# Side-chain swaps in a nanobody against a thiamine-binding protein

The target is the thiamine-binding protein from Oceanidesulfovibrio: MSVILNISIFPLDKGENLGEYVARAMNVIKASGLPYVMGPMGTAIEGASVQEVLELAARCYAELEPDCERVYMMMNVDARKGRTEGLRTKVESVQAKMAGGTA

Starting nanobody, numbered sequentially along the chain: QVQLQESGGGTVQPGGSLKLSCSAAPEPHVIVWGMGWFRQAPGQEREFVAGIRILLGTTYYADSVKGRFTISRDNAMNAVYLQMNSVKAEDTAVYYCAAAVTLRSRRSASDYAYWGQGTQVTVSS

The two are predicted to dock like this:
Amino acid sequence: MSVILNISIFPLDKGENLGEYVARAMNVIKASGLPYVMGPMGTAIEGASVQEVLELAARCYAELEPDCERVYMMMNVDARKGRTEGLRTKVESVQAKMAGGTA
Amino acid sequence: QVQLQESGGGTVQPGGSLKLSCSAAPEPHVIVWGMGWFRQAPGQEREFVAGIRILLGTTYYADSVKGRFTISRDNAMNAVYLQMNSVKAEDTAVYYCAAAVTLRSRRSASDYAYWGQGTQVTVSS
Repeated sequence: MSVILNISIFPLDKGENLGEYVARAMNVIKASGLPYVMGPMGTAIEGASVQEVLELAARCYAELEPDCERVYMMMNVDARKGRTEGLRTKVESVQAKMAGGTA
Repeated sequence: QVQLQESGGGTVQPGGSLKLSCSAAPEPHVIVWGMGWFRQAPGQEREFVAGIRILLGTTYYADSVKGRFTISRDNAMNAVYLQMNSVKAEDTAVYYCAAAVTLRSRRSASDYAYWGQGTQVTVSS
């Protein structure tokens, strides 16, 4: 079972100074031990169950809650039975189709 | 690194109750995602007893203790407890507290990176 969570989380009460808060959430994701890919619009994470990735998202919020008055969190979840290493294989599958044989 | 300290072991009669405690002291930037209790009787492999997800409080039990034992937590104290009710002679073992520092903690001892020294529970008449 492969479950991919894409998450973007940041406070709404800190104006434009978001970098340190995003970094705190990213440190939670890193500490989870789950594979992840950080991007400019969010971070993709792969877990073994929907419950697992949602627990990670909840912990990201808990990291910010003590000193943030309002937090915005966007999440997309893709769960697929029989998939392994979905973060890598999804990207590689599309890239292979884009290349169309470069020879 | 996580330091773990168990307490509450002792001797209890069959059908009685006992409460075990475990406190965790993680180093800064170390997140404890789950904690669990394992037990080991002489000549036996270490056996999963109960586990808890620290943030959401989801609990898991070995079939042999389900309905009799309850795991709980106190996140303010970084502590977990094992309430052992209706104990049986087969519950006699050294009970170990364990901590998972990755999100993927389950019922296997290999999912847990840090262990306490253990506390003896003896069920005897």

None of these binders has been made or tested, so every structure and binding effect is a prediction.

## I31Y

In CDR1 of the starting design, the first reference, I31 rests against target V28 and A31. With tyrosine here, predicted binding is far weaker. The mutant cannot be placed reliably on the target, perhaps because the ring is too bulky.

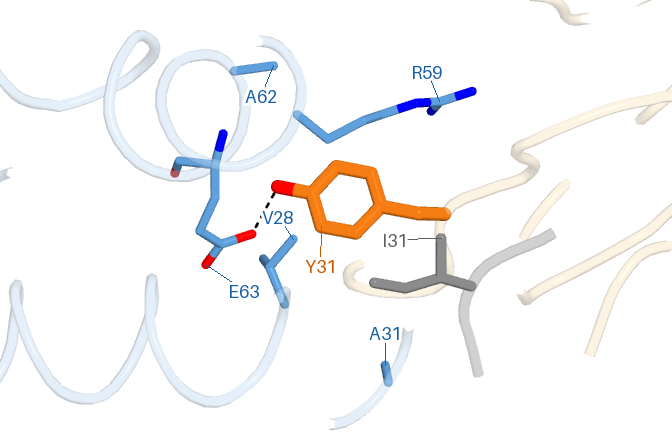
I31Y, with the old side chain in gray, the new one in orange, and target residues including V28, A31 and R59 in blue. In every panel, a dashed line is a polar contact in that particular model; only those that persist from model to model count as bonds in the text.

## I31L and W33Y

Leucine replaces I31, and tyrosine replaces W33, which contacts target V28, A31, S32, L56 and R59 and hydrogen-bonds to the A31 backbone. The pair greatly underperforms in silico. No dependable pose emerges, and either swap could be responsible.

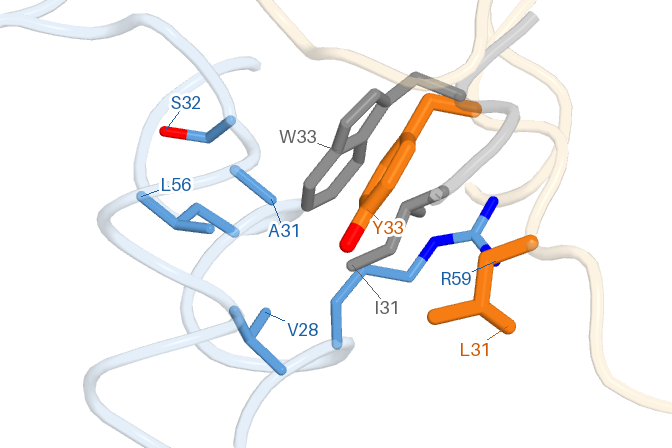
I31L and W33Y beside target V28, A31, S32, L56 and R59.

## L103F

CDR3 residue L103 lies against target S32, L34, E52 and E55, sharing a backbone hydrogen bond with S32. Phenylalanine leaves predicted affinity about unchanged and is not kept. It trades target E55 for L56, while the hydrogen bond and some CDR1 packing disappear, so gains and losses may cancel.

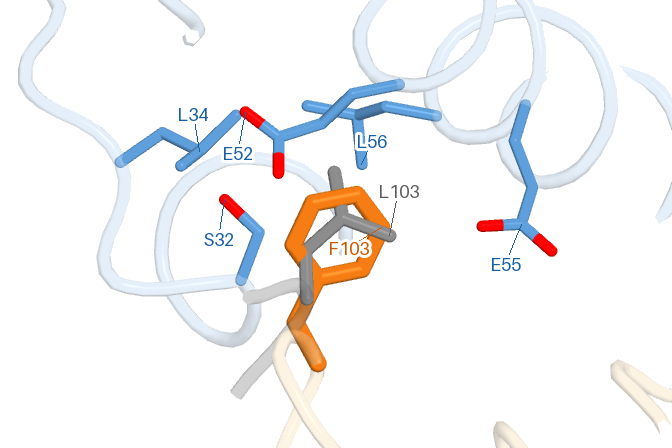
L103F among target S32, L34, E52, E55 and L56.

## L55K and R104G

Binder L55, in CDR2, touches target A58 and R59, while R104, in CDR3, touches target L34 and forms a salt bridge with E52. The calculation strongly disfavors the double swap. It yields no trustworthy pose, and the lost packing, lost salt bridge or glycine's flexibility could each contribute.

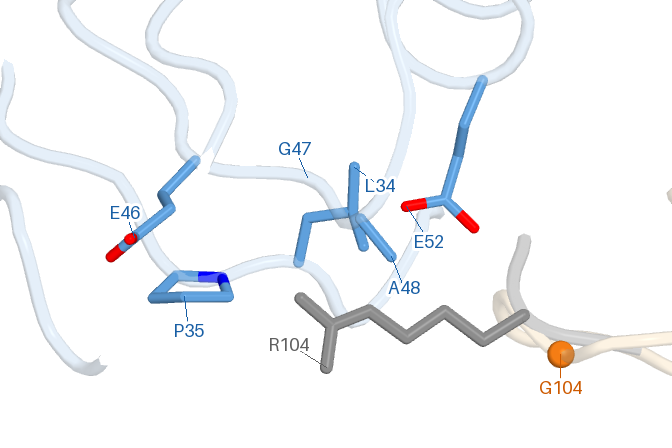
R104G overlaid on the reference pose, near target L34 and E52.

## L56K

The binder's L56, in CDR2, leans on target E55. Predicted affinity is much lower with lysine. No convincing complex forms despite the nearby acid, suggesting that nonpolar packing matters more here than an opposite charge.

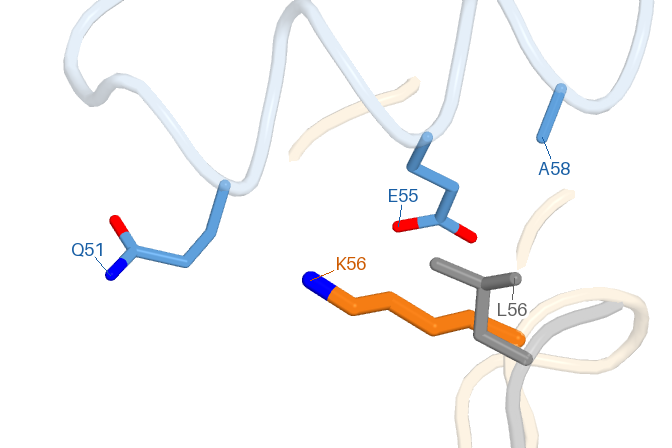
L56K overlaid on the reference pose, near target Q51, E55 and A58.

## R53Y

R53, in CDR2, contacts target E55 and forms a salt bridge with it. The tyrosine mutant outperforms the reference in silico and takes its place.

The ring spans target Q51, E52 and E55. The backbones of binder I54 and L55 gain hydrogen bonds to target E55, and binder L56 reaches target L54, although binder I31 loses its contacts. Tyrosine may let CDR2 settle where its backbone can satisfy the glutamate.

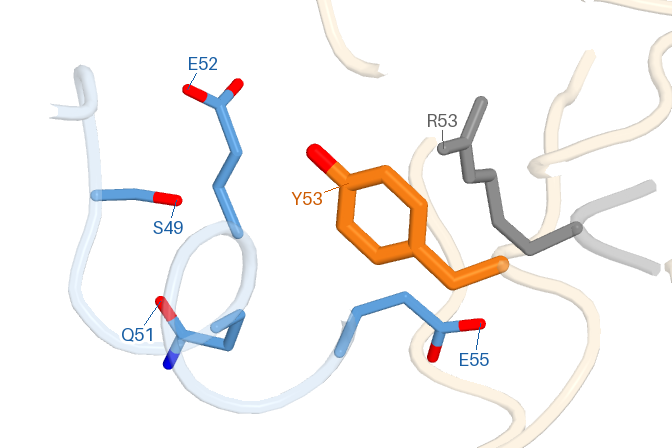
R53Y beside target S49, Q51, E52 and E55.

## Y53Q and L56R

Binder Y53 covers target Q51, E52 and E55, while binder L56 touches target L54, E55 and A58 and hydrogen-bonds to E55 through its backbone. Swapping in glutamine and arginine is far inferior by the score. The pose becomes uncertain, plausibly from lost packing, though the two effects cannot be separated.

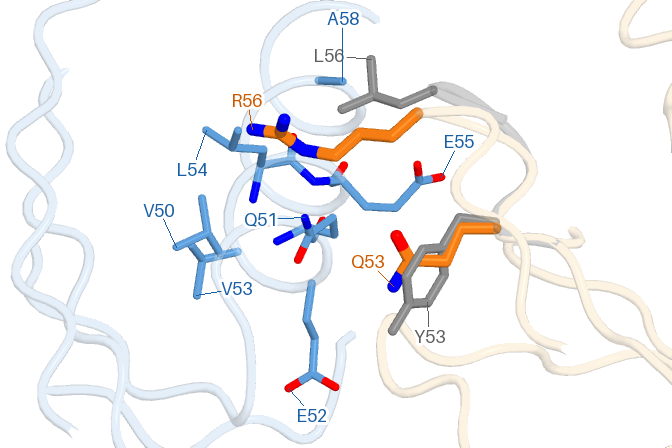
Y53Q and L56R overlaid on the reference pose, near target Q51, E52, L54, E55 and A58.

## W33F

Binder W33 still meets target V28, A31, S32, L56 and R59. The calculation rates phenylalanine about equally, and tryptophan stays. The smaller ring retains target A31, S32 and R59, suggesting that the other contacts add little.

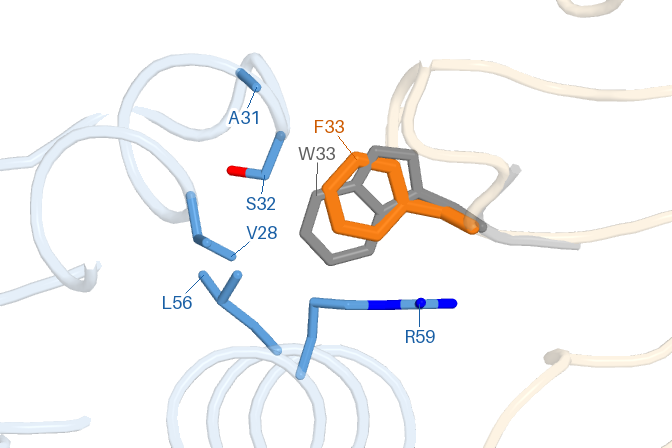
W33F with target V28, A31, S32, L56 and R59.

## Y53V

Valine replaces the binder ring lying across target Q51, E52 and E55. Predicted binding is much weaker. There is no reliable pose to inspect, but a short, branched side chain probably cannot span those residues.

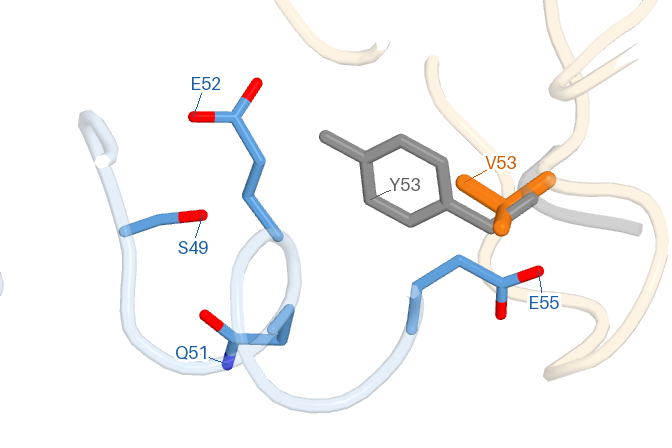
Y53V near target S49, Q51, E52 and E55.

## L55T

Binder L55 contacts target A58 and R59, and its backbone hydrogen-bonds to target E55. Threonine is favored by the calculation, making this mutant the reference. It gives up R59 but keeps A58 and the backbone bond, and adds another hydrogen bond to E55. Either its hydroxyl or its compact shape could explain the gain.

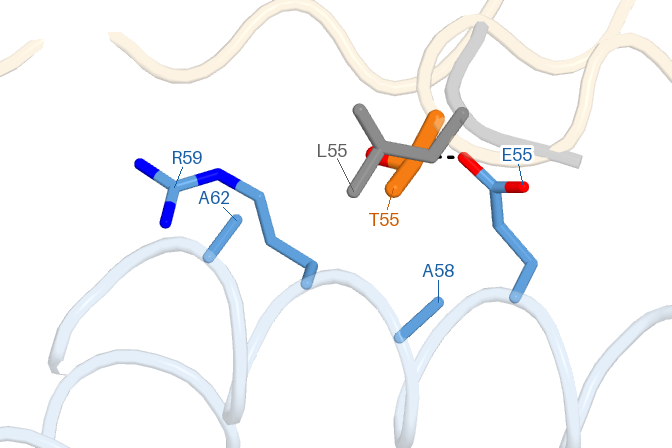
L55T beside target E55, A58, R59 and A62.

## T102K and R106L

In CDR3, T102 only grazes target A31 and S32, and R106 makes no lasting contact. Predicted affinity is higher with both swaps, and both are carried forward. K102 brushes target A31, S32 and G33, L106 has no consistent partner, and binder I31 regains target V28. These contacts do not clearly explain the gain or assign it to either swap.

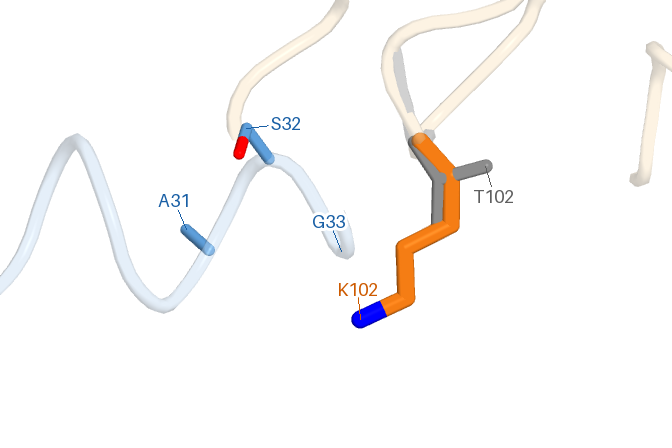
T102K near target A31, S32 and G33.

## L103I

Binder L103 now touches target S32, L34, E52, E55 and L56, with its backbone bond to S32 intact. Isoleucine performs about as well in silico, and leucine is retained. The isomer keeps all of these except E55. Binder K102 gains packing against target S32 while binder T58 loses target Q51, apparently an even exchange.

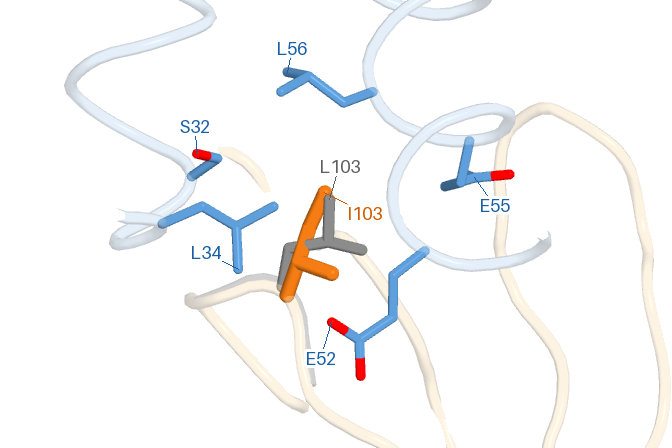
L103I among target S32, L34, E52, E55 and L56.

## L103P

Proline replaces the same leucine, whose backbone pairs with target S32. This mutant is heavily disfavored by the calculation. Proline, lacking an amide hydrogen, loses that bond and touches only target S32 and L34. Binder W33 and T58 also lose target A31 and Q51, respectively. Since phenylalanine loses the bond without penalty, reduced packing or a constrained loop probably contributes.

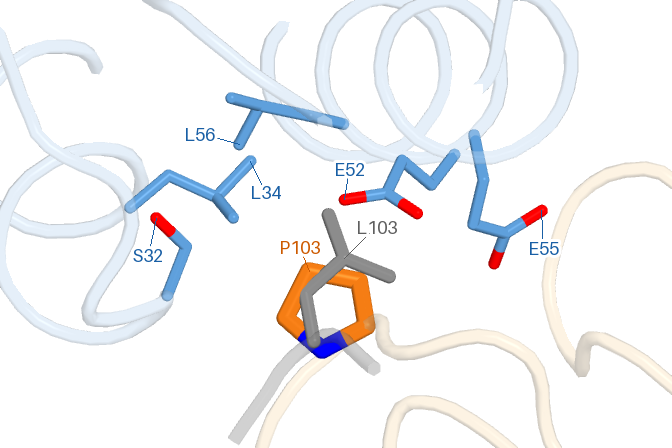
L103P with target S32, L34, E52, E55 and L56.

## Y53S

Serine keeps a hydroxyl at binder position 53 but removes the ring covering target Q51, E52 and E55. The mutant underperforms in silico. It touches and hydrogen-bonds to E55 alone, which seems not to repay the lost coverage.

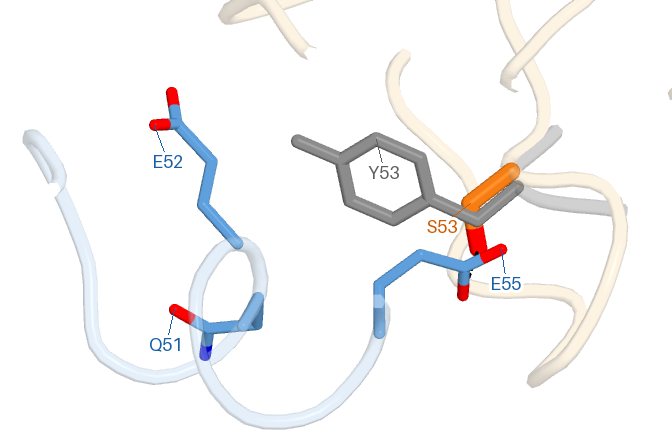
Y53S beside target Q51, E52 and E55.

## Y53N

Asparagine substitutes a small amide for the same ring over target Q51, E52 and E55. Predicted affinity falls sharply. No credible pose results, and although losing the ring is a likely cause, the contacts do not explain why serine costs less.

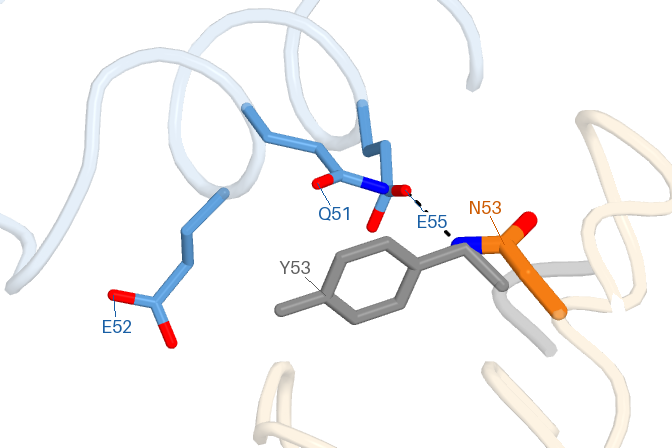
Y53N near target Q51, E52 and E55.

## T55V

Binder T55 touches target A58 and hydrogen-bonds to target E55 through both backbone and side chain. Valine is about level by the score, so threonine remains. Valine keeps the backbone bond and lies against target E55, A58 and R59. A compact, beta-branched shape may therefore matter more than the hydroxyl.

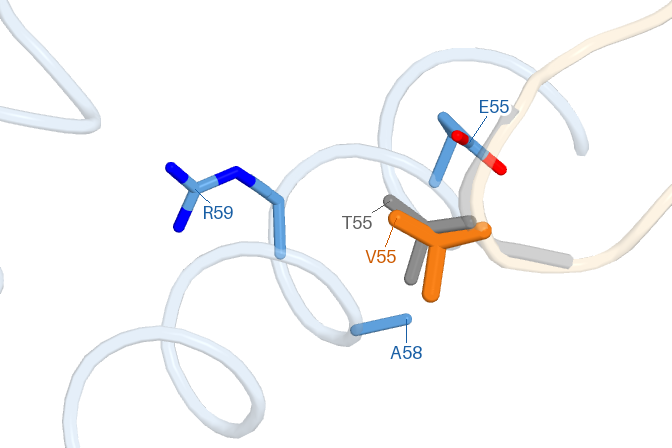
T55V beside target E55, A58 and R59.

## Y53F

This swap removes only the hydroxyl from the binder ring against target Q51, E52 and E55. Predicted binding is essentially unchanged, and the reference keeps tyrosine. Phenylalanine covers the same residues, pointing to the ring as the useful feature.

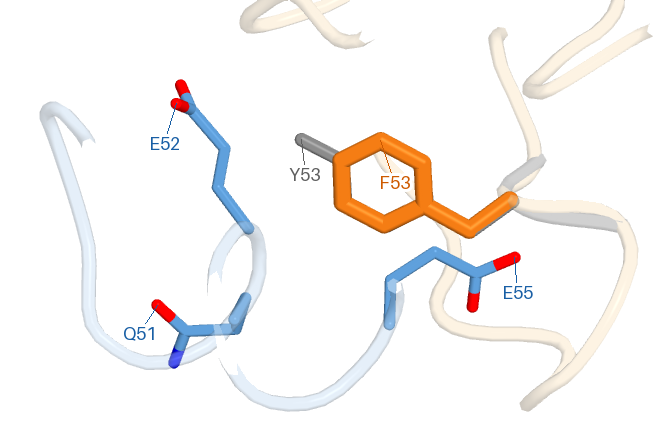
Y53F with target Q51, E52 and E55.

## R53Y, L55T, T102K and R106L together

The best design, far superior to the start by the score and with a confidently modelled interface, is: QVQLQESGGGTVQPGGSLKLSCSAAPEPHVIVWGMGWFRQAPGQEREFVAGIYITLGTTYYADSVKGRFTISRDNAMNAVYLQMNSVKAEDTAVYYCAAAVKLRSLRSASDYAYWGQGTQVTVSS

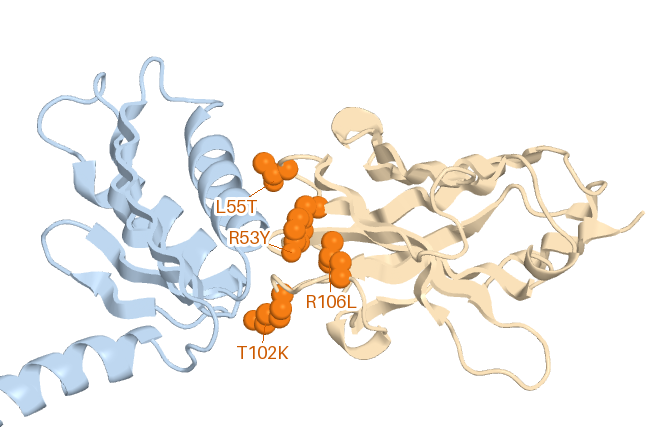
The whole complex, with the target in pale blue, the binder in pale orange, and the side chains from R53Y, L55T, T102K and R106L as orange spheres.

The predictions favor a CDR2 that lies along the target helix from Q51 to A58, with the backbones of binder positions 54 to 56 hydrogen-bonding to target E55. They prefer an aromatic ring at binder position 53, even over a salt bridge, and a compact threonine or valine at 55. Binder L56 and T58 add packing.

On the neighboring surface around target S32, they favor keeping binder I31, tryptophan or phenylalanine at 33, and leucine, isoleucine or phenylalanine at 103. Binder K102 and L106 are favored as a pair, for reasons that remain unclear.

The calculation argues against small side chains at binder position 53, lysine at 56, tyrosine at 31 and proline at 103. Although the site is rich in glutamate, the predictions suggest meeting it with close packing and backbone hydrogen bonds rather than positive charges in CDR2.